Client: How does this 64-residue minibinder sit on its target, an NlpC/P60 family protein from Paenibacillaceae?

Target: MSTAAFASSQQQGQQDEGNGYTANTRVAATYTPTTTQRAFSAPASSSVSSNGIVNTAKSLQGKVRYVFGVRDQSHLIFDCSSYTQYVFQLNGKPIPWGSKAQAHVGTYVPRNQLQPGDLVMFSVSTPGQINHVGIYIGNGQFINNLPHQGVVISNFNSSYWTSHYITGRRV

Starting design: DKEEQKVYRQFEELFDSLGEKQREKFQRFNLRVYREYGSPDGFLKTMRELFKKYGGRYKNYFTQ

Modelled complex:
């Protein structure tokens, strides 16, 4: 069985791994003899918005278990659409359970006008049917709850996700 | 995995066929199975076996 040690960040192609929220160890804290401690400043990133939906979605990485047809907030066990439901609920925006039902909330957003926090819907099983949902987080990325992997950031512009994309919604 | 995808299609069909009250019963059953087998992989294998063994009768449990 493959281990994460040989596959993970040693790939030079790591730029497309969903842009690796690899939990780096604090290795960067190695001091040189004259290094002063740098204060952390807020990034001056105009492409990254402080979005409550996106922040909540990301905070659940590594904490959620995927089980189809489950929404258990006490133990953080969700499927794809109950995960998005929970994220939106925590931000004061109730949406229904079920990716098909979620495809009717809010307003339609063309693919080229997606913004962080928008819902994105795909067909990943029954062809032509919406059966997967995630949250666009900008820069060609979306966050979603997947079997076996849990909550991960995926490459929105990969051939797989592009060919399976159906629609976008803004709540 | 094609066998796993088939199980998820069966899950989708079942979920879509259930009303809100029946989906809550489905949710509690799925959660109970997950807790008994202790992992997402164990859950999936168990549900695959239930679909194989009971077929359409499995759906009847949630529609009554």

Consultant: The structures and binding effects discussed here are computed, not measured. Binder helix 1 gathers Y8, F11, E12 and F15 around target loop residue F68, while binder D16 pairs with target K100. On helix 2, E24 and R35 form salt bridges with target R71 and D72. Binder Y34 and, from helix 3, F43 rest against target V67. Each mutant is compared with the parent, the best design so far.

Client: What does N30T/F43Q do?

Consultant: It is predicted to be damaging. Binder N30 hydrogen-bonds to the backbone of target F68, and F43 covers target V67. Threonine may fall short of that backbone, and glutamine is a more polar cover, but the mutant cannot be placed reliably, so these are inferences.

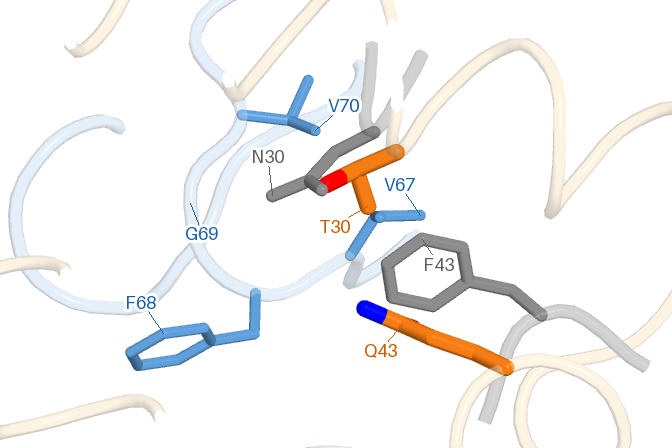
N30T/F43Q beside target V67, F68, G69 and V70, with old side chains gray, new ones orange and target residues blue. These views use one predicted model apiece and draw its polar contacts as dashes; the text goes by what most predictions agree on, which may be fewer bonds.

Client: And E4L/F11M, in helix 1?

Consultant: This is predicted to stabilize the complex greatly, and it becomes the parent. L4 gives up the hydrogen bond from E4 to target H148, while M11 keeps the packing on target F68. The binder shifts, and its Y8 leaves target Y66. Flexible methionine may fit the F68 ring better, though neither edit can be credited alone.

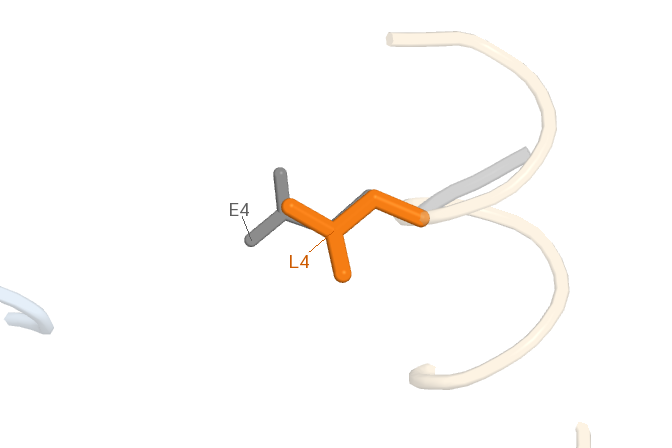
E4L, with the old binder overlaid on the new pose and no target residue close enough to draw.

Client: How does F29V/L50V fare?

Consultant: It is predicted to destabilize the complex. Neither position holds a target contact before or after. In the shifted pose, binder E20 pairs with target R71 and binder P40 meets target P147, gains that leave the result unexplained. Smaller side chains may loosen the packing of helices 2 and 3.

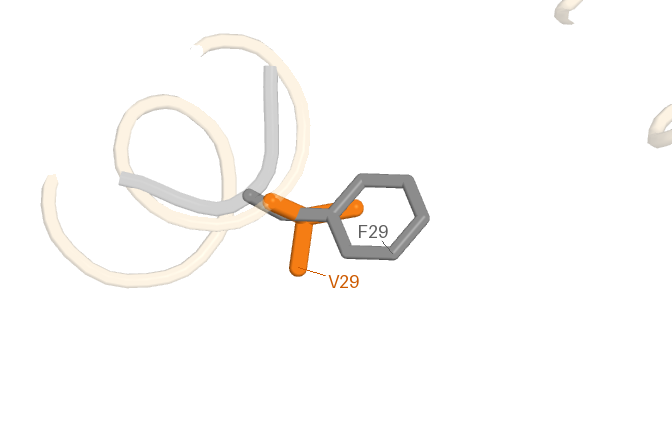
F29V, with the old binder overlaid on the new pose.

Client: What about R9W/E36K?

Consultant: That pair is predicted to be damaging. Tryptophan, like arginine, only grazes target S125 and T126, and position 36 in helix 2 has no lasting contact with either charge. Binder Y8 and E12 pick up target A5 and T3 as the pose moves, so the contacts offer no clear cause.

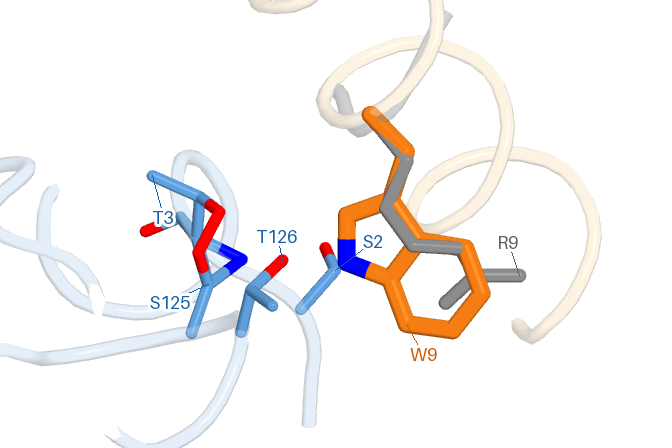
R9W near target S2, T3, S125 and T126.

Client: And Y34M/Y54F?

Consultant: The mutant is predicted to destabilize the complex. M34 keeps target V67 but loses I77, while position 54 stays off the interface. Despite new contacts from binder Q27 and L31, the shifted pose drops the salt bridges to target R71 and D72. The tyrosine ring may help hold helix 2 in register.

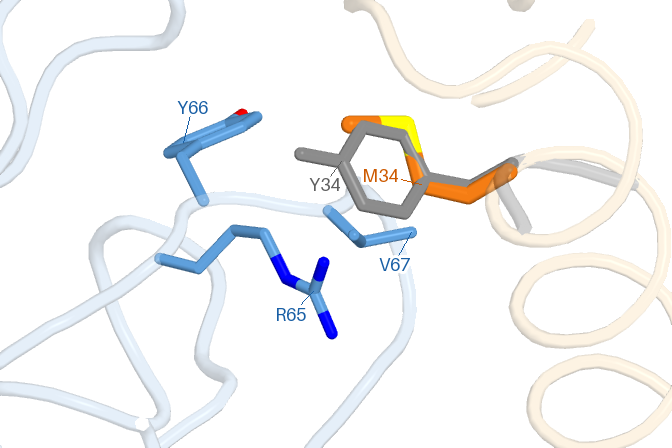
Y34M beside target R65, Y66 and V67.

Client: What happens with E12L/E24R?

Consultant: It is predicted to be severely damaging. L12 still lies against target F68 and N131 but cannot hydrogen-bond to S125. R24 loses the salt bridge to target R71, plausibly replacing attraction with repulsion, and binder R35 also parts from target D72.

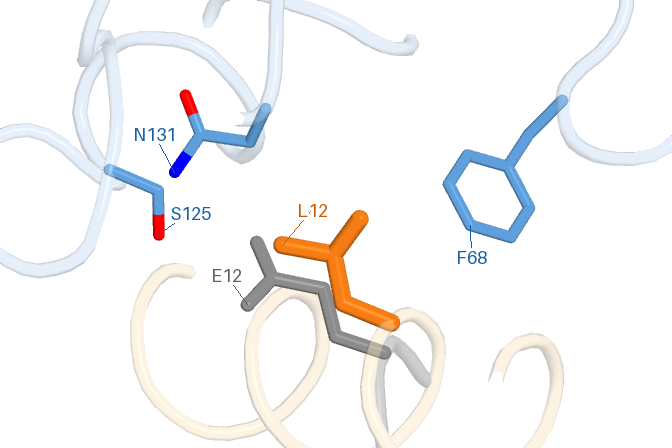
E12L beside target F68, S125 and N131.

Client: How about P40Q/F43T, in helix 3?

Consultant: These edits are predicted to be damaging. Q40 settles against target Y66, which proline only brushes, but T43 lets go of target V67. Threonine is probably too small to replace the ring on that hydrophobic patch.

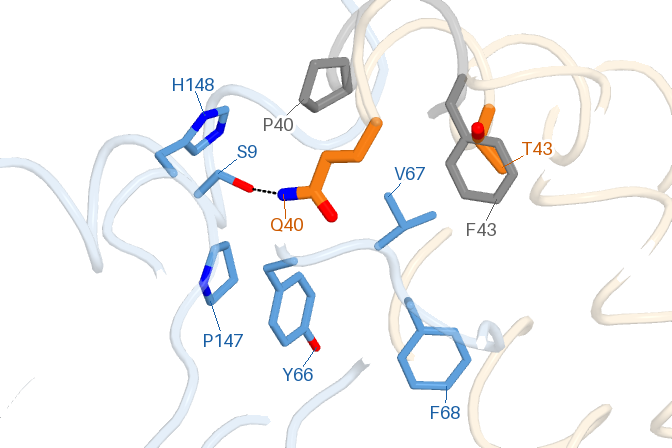
P40Q/F43T near target Y66, V67, P147 and H148.

Client: And Y34R/F43Y?

Consultant: This is predicted to destabilize the complex severely. Both parent rings lean on target V67, and Y34 also reaches target I77. No dependable pose emerges for the mutant, but an added charge and hydroxyl plausibly suit that nonpolar surface poorly.

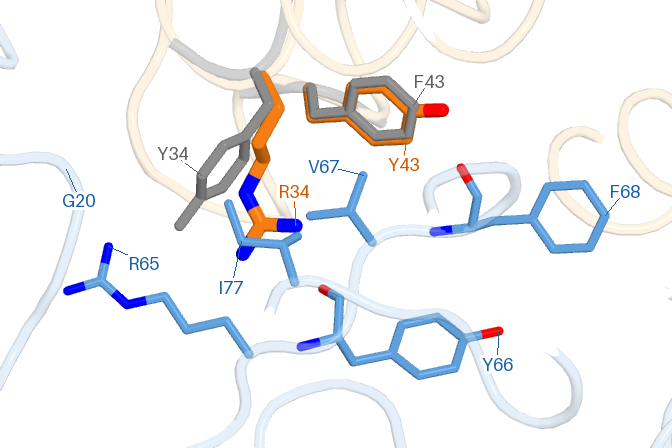
Y34R/F43Y overlaid on the parent's pose, near target R65, V67 and I77.

Client: What does R23I/Y61E do?

Consultant: It is predicted to be damaging. In helix 2, I23 turns a glancing contact with target W97 into packing, but the binder shifts and its R35 loses a hydrogen bond to target H75. Position 61 in helix 4 stays out of contact, so any cost there is presumably indirect.

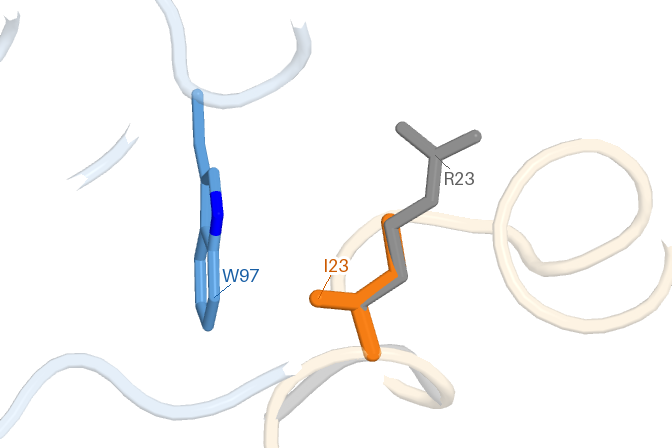
R23I beside target W97.

Client: And N30Q/Y34E, in helix 2?

Consultant: The pair is predicted to be highly damaging. In this parent, N30 sits lightly against target F68, G69 and V70, and Y34 covers target V67 and I77. The mutant's placement is uncertain. Glutamine might crowd the target loop, and glutamate would put a charge against hydrophobic side chains.

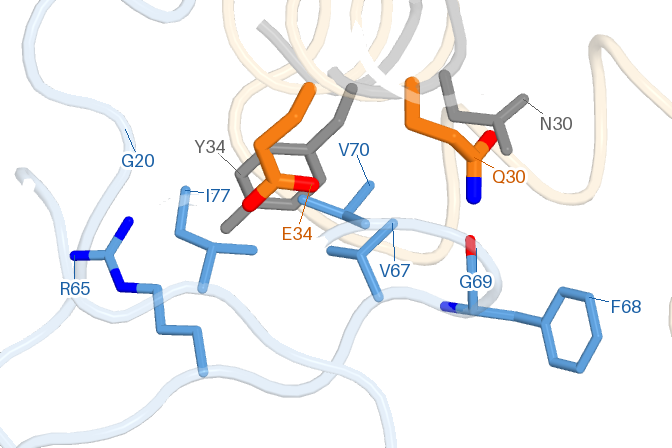
N30Q/Y34E overlaid on the parent's pose, near target V67, F68, G69, V70 and I77.

Client: How does R9L/L50Y compare?

Consultant: It is predicted to destabilize the complex greatly. L9 trades a light touch on target S125 and T126 for packing on F6, and neighboring helix 1 residues also gain contacts near the target's N-terminus. Those gains do not explain the loss. Position 50 remains off the interface, where tyrosine might disturb the binder's fold.

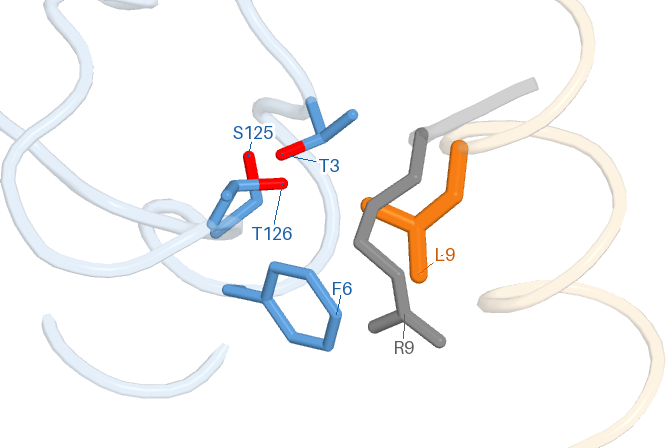
R9L near target T3, F6, S125 and T126.

Client: What about Q27S/P40L?

Consultant: This is predicted to be highly advantageous, and it becomes the parent, retaining E4L/F11M. S27 keeps the contact with target W97 and adds a hydrogen bond to the backbone of target R71. L40 nestles against target P147 and H148, whereas proline only skims Y66 and H148. As the pose shifts, binder R23 gains target W97 and binder F26 leaves target F68. A short polar side chain and a longer nonpolar one may each fit better, but their shares cannot be separated.

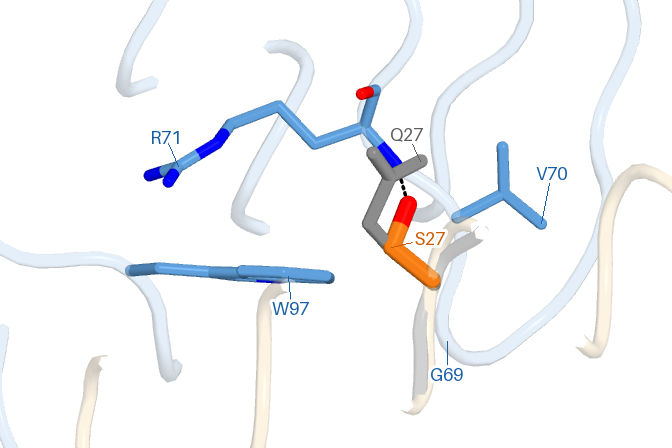
Q27S beside target G69, V70, R71 and W97.

Client: And L4I/Y8M, in helix 1?

Consultant: These edits are predicted to destabilize the complex. Position 4 still lacks a steady partner, and M8 contacts target F68 as tyrosine does. The contacts reveal little, though a large aromatic ring may suit F68 better.

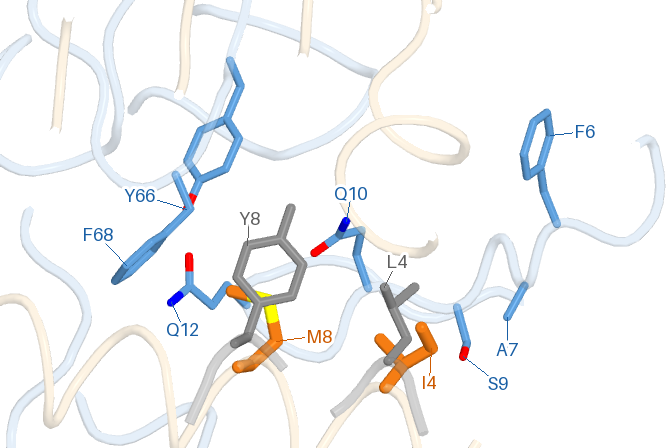
L4I/Y8M near target F6, A7, Y66 and F68.

Client: What does Y8H/E12M do?

Consultant: It is predicted to be severely damaging. H8 loses target F68 and merely brushes P147. M12 preserves packing on target F68 and N131 without the S125 hydrogen bond, and binder D41 loses its bond to target H148. Both the smaller ring and the missing acid may contribute.

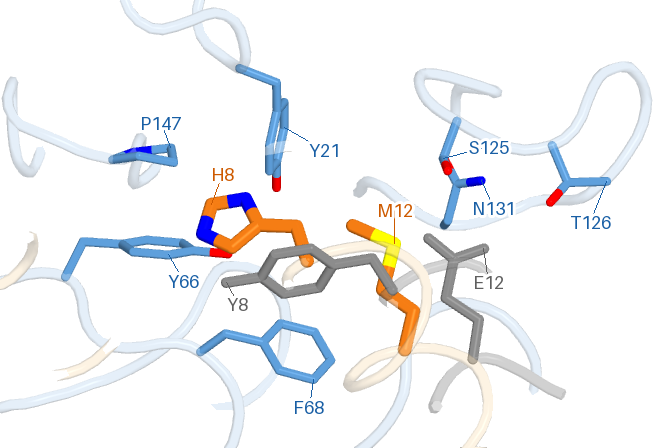
Y8H/E12M near target F68, S125, N131 and P147.

Client: How about D1H/E12D?

Consultant: It is predicted to be tolerated, with essentially no change, so the parent stays. The binder's first residue only grazes the target either way. D12 keeps target F68 and exchanges S125 and N131 for a salt bridge with K100. That suggests an acid here can be useful through either polar partner.

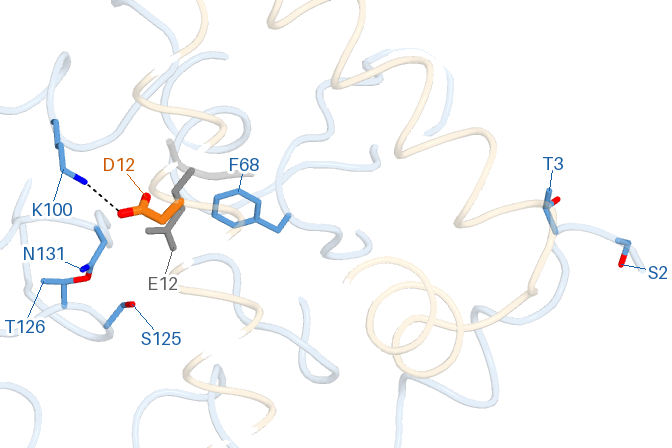
E12D near target F68, K100, S125 and N131.

Client: And D1L/F15L?

Consultant: This mutant is predicted to destabilize the complex greatly. L1 has no lasting contact. In helix 1, F15 spans target F68, W97 and G98, whereas L15 reaches only F68. Losing that aromatic bridge probably outweighs a new hydrogen bond from binder R23 to the backbone of target W97.

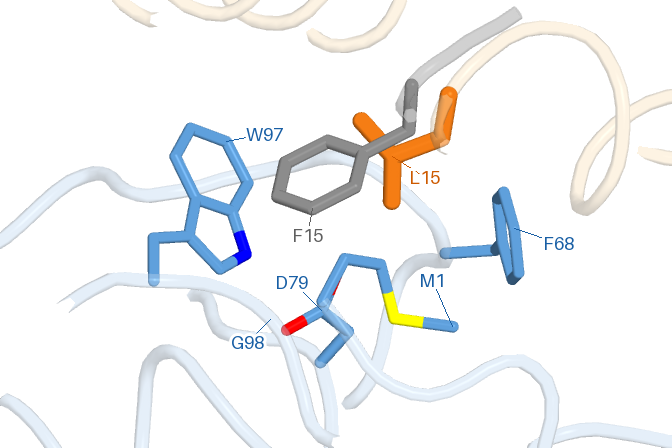
F15L near target F68, W97 and G98.

Client: What happens with Y37A/Y58F?

Consultant: It is predicted to be advantageous and becomes the parent. Neither position, in helices 2 and 4, holds a target contact before or after. The pose shifts, however, and binder N30 regains its hydrogen bond to the backbone of target F68. The benefit may come indirectly, through how the helices settle.

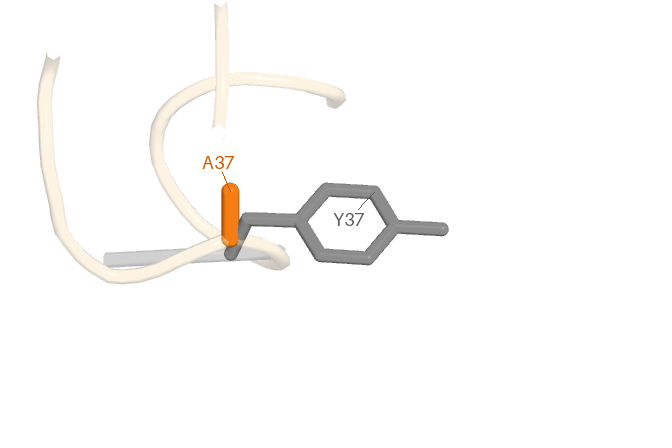
Y37A, with no target residue close enough to draw.

Client: Which design is best overall?

Consultant: The one carrying E4L/F11M/Q27S/Y37A/P40L/Y58F. Its interface is modelled with confidence, and together the edits are predicted to stabilize the complex greatly relative to the start.

Final design: DKELQKVYRQMEELFDSLGEKQREKFSRFNLRVYREAGSLDGFLKTMRELFKKYGGRFKNYFTQ

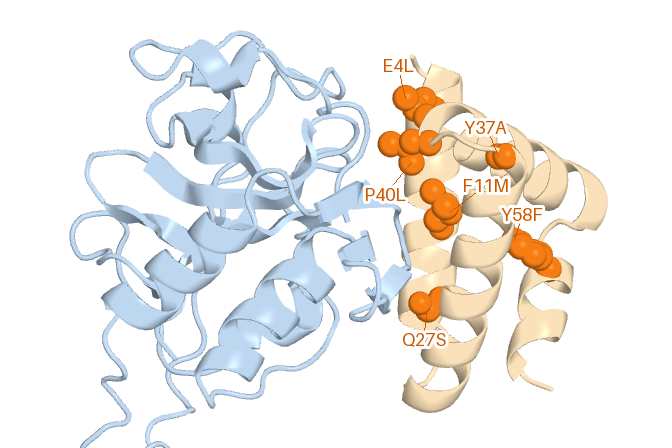
The final complex, with the target pale blue, the binder pale orange and side chains that differ from the start as orange spheres.

Client: So what does this target want from a binder?

Consultant: Because the edits come in pairs, preferences at single positions are inferences. The predictions favor hydrophobic cover for target F68 from binder Y8, M11 and F15, with the F15 ring extending to target W97. They also favor Y34 and F43 over target V67, and leucine at binder position 40 against target P147 and H148.

Around that core, they favor compact polar side chains, S27 and N30, bonding to the target backbone. Complementary charges complete the interface: an acid at binder position 12, with binder D16, E24 and R35 facing target K100, R71 and D72 respectively.

The predictions argue against shrinking the rings at binder positions 8 and 15, putting charged or more polar residues at 34 and 43, making 12 nonpolar, or reversing the charge at 24. Extra contacts with the target's N-terminus bring no evident reward, and positions off the interface, such as binder L50, should not be assumed free to change.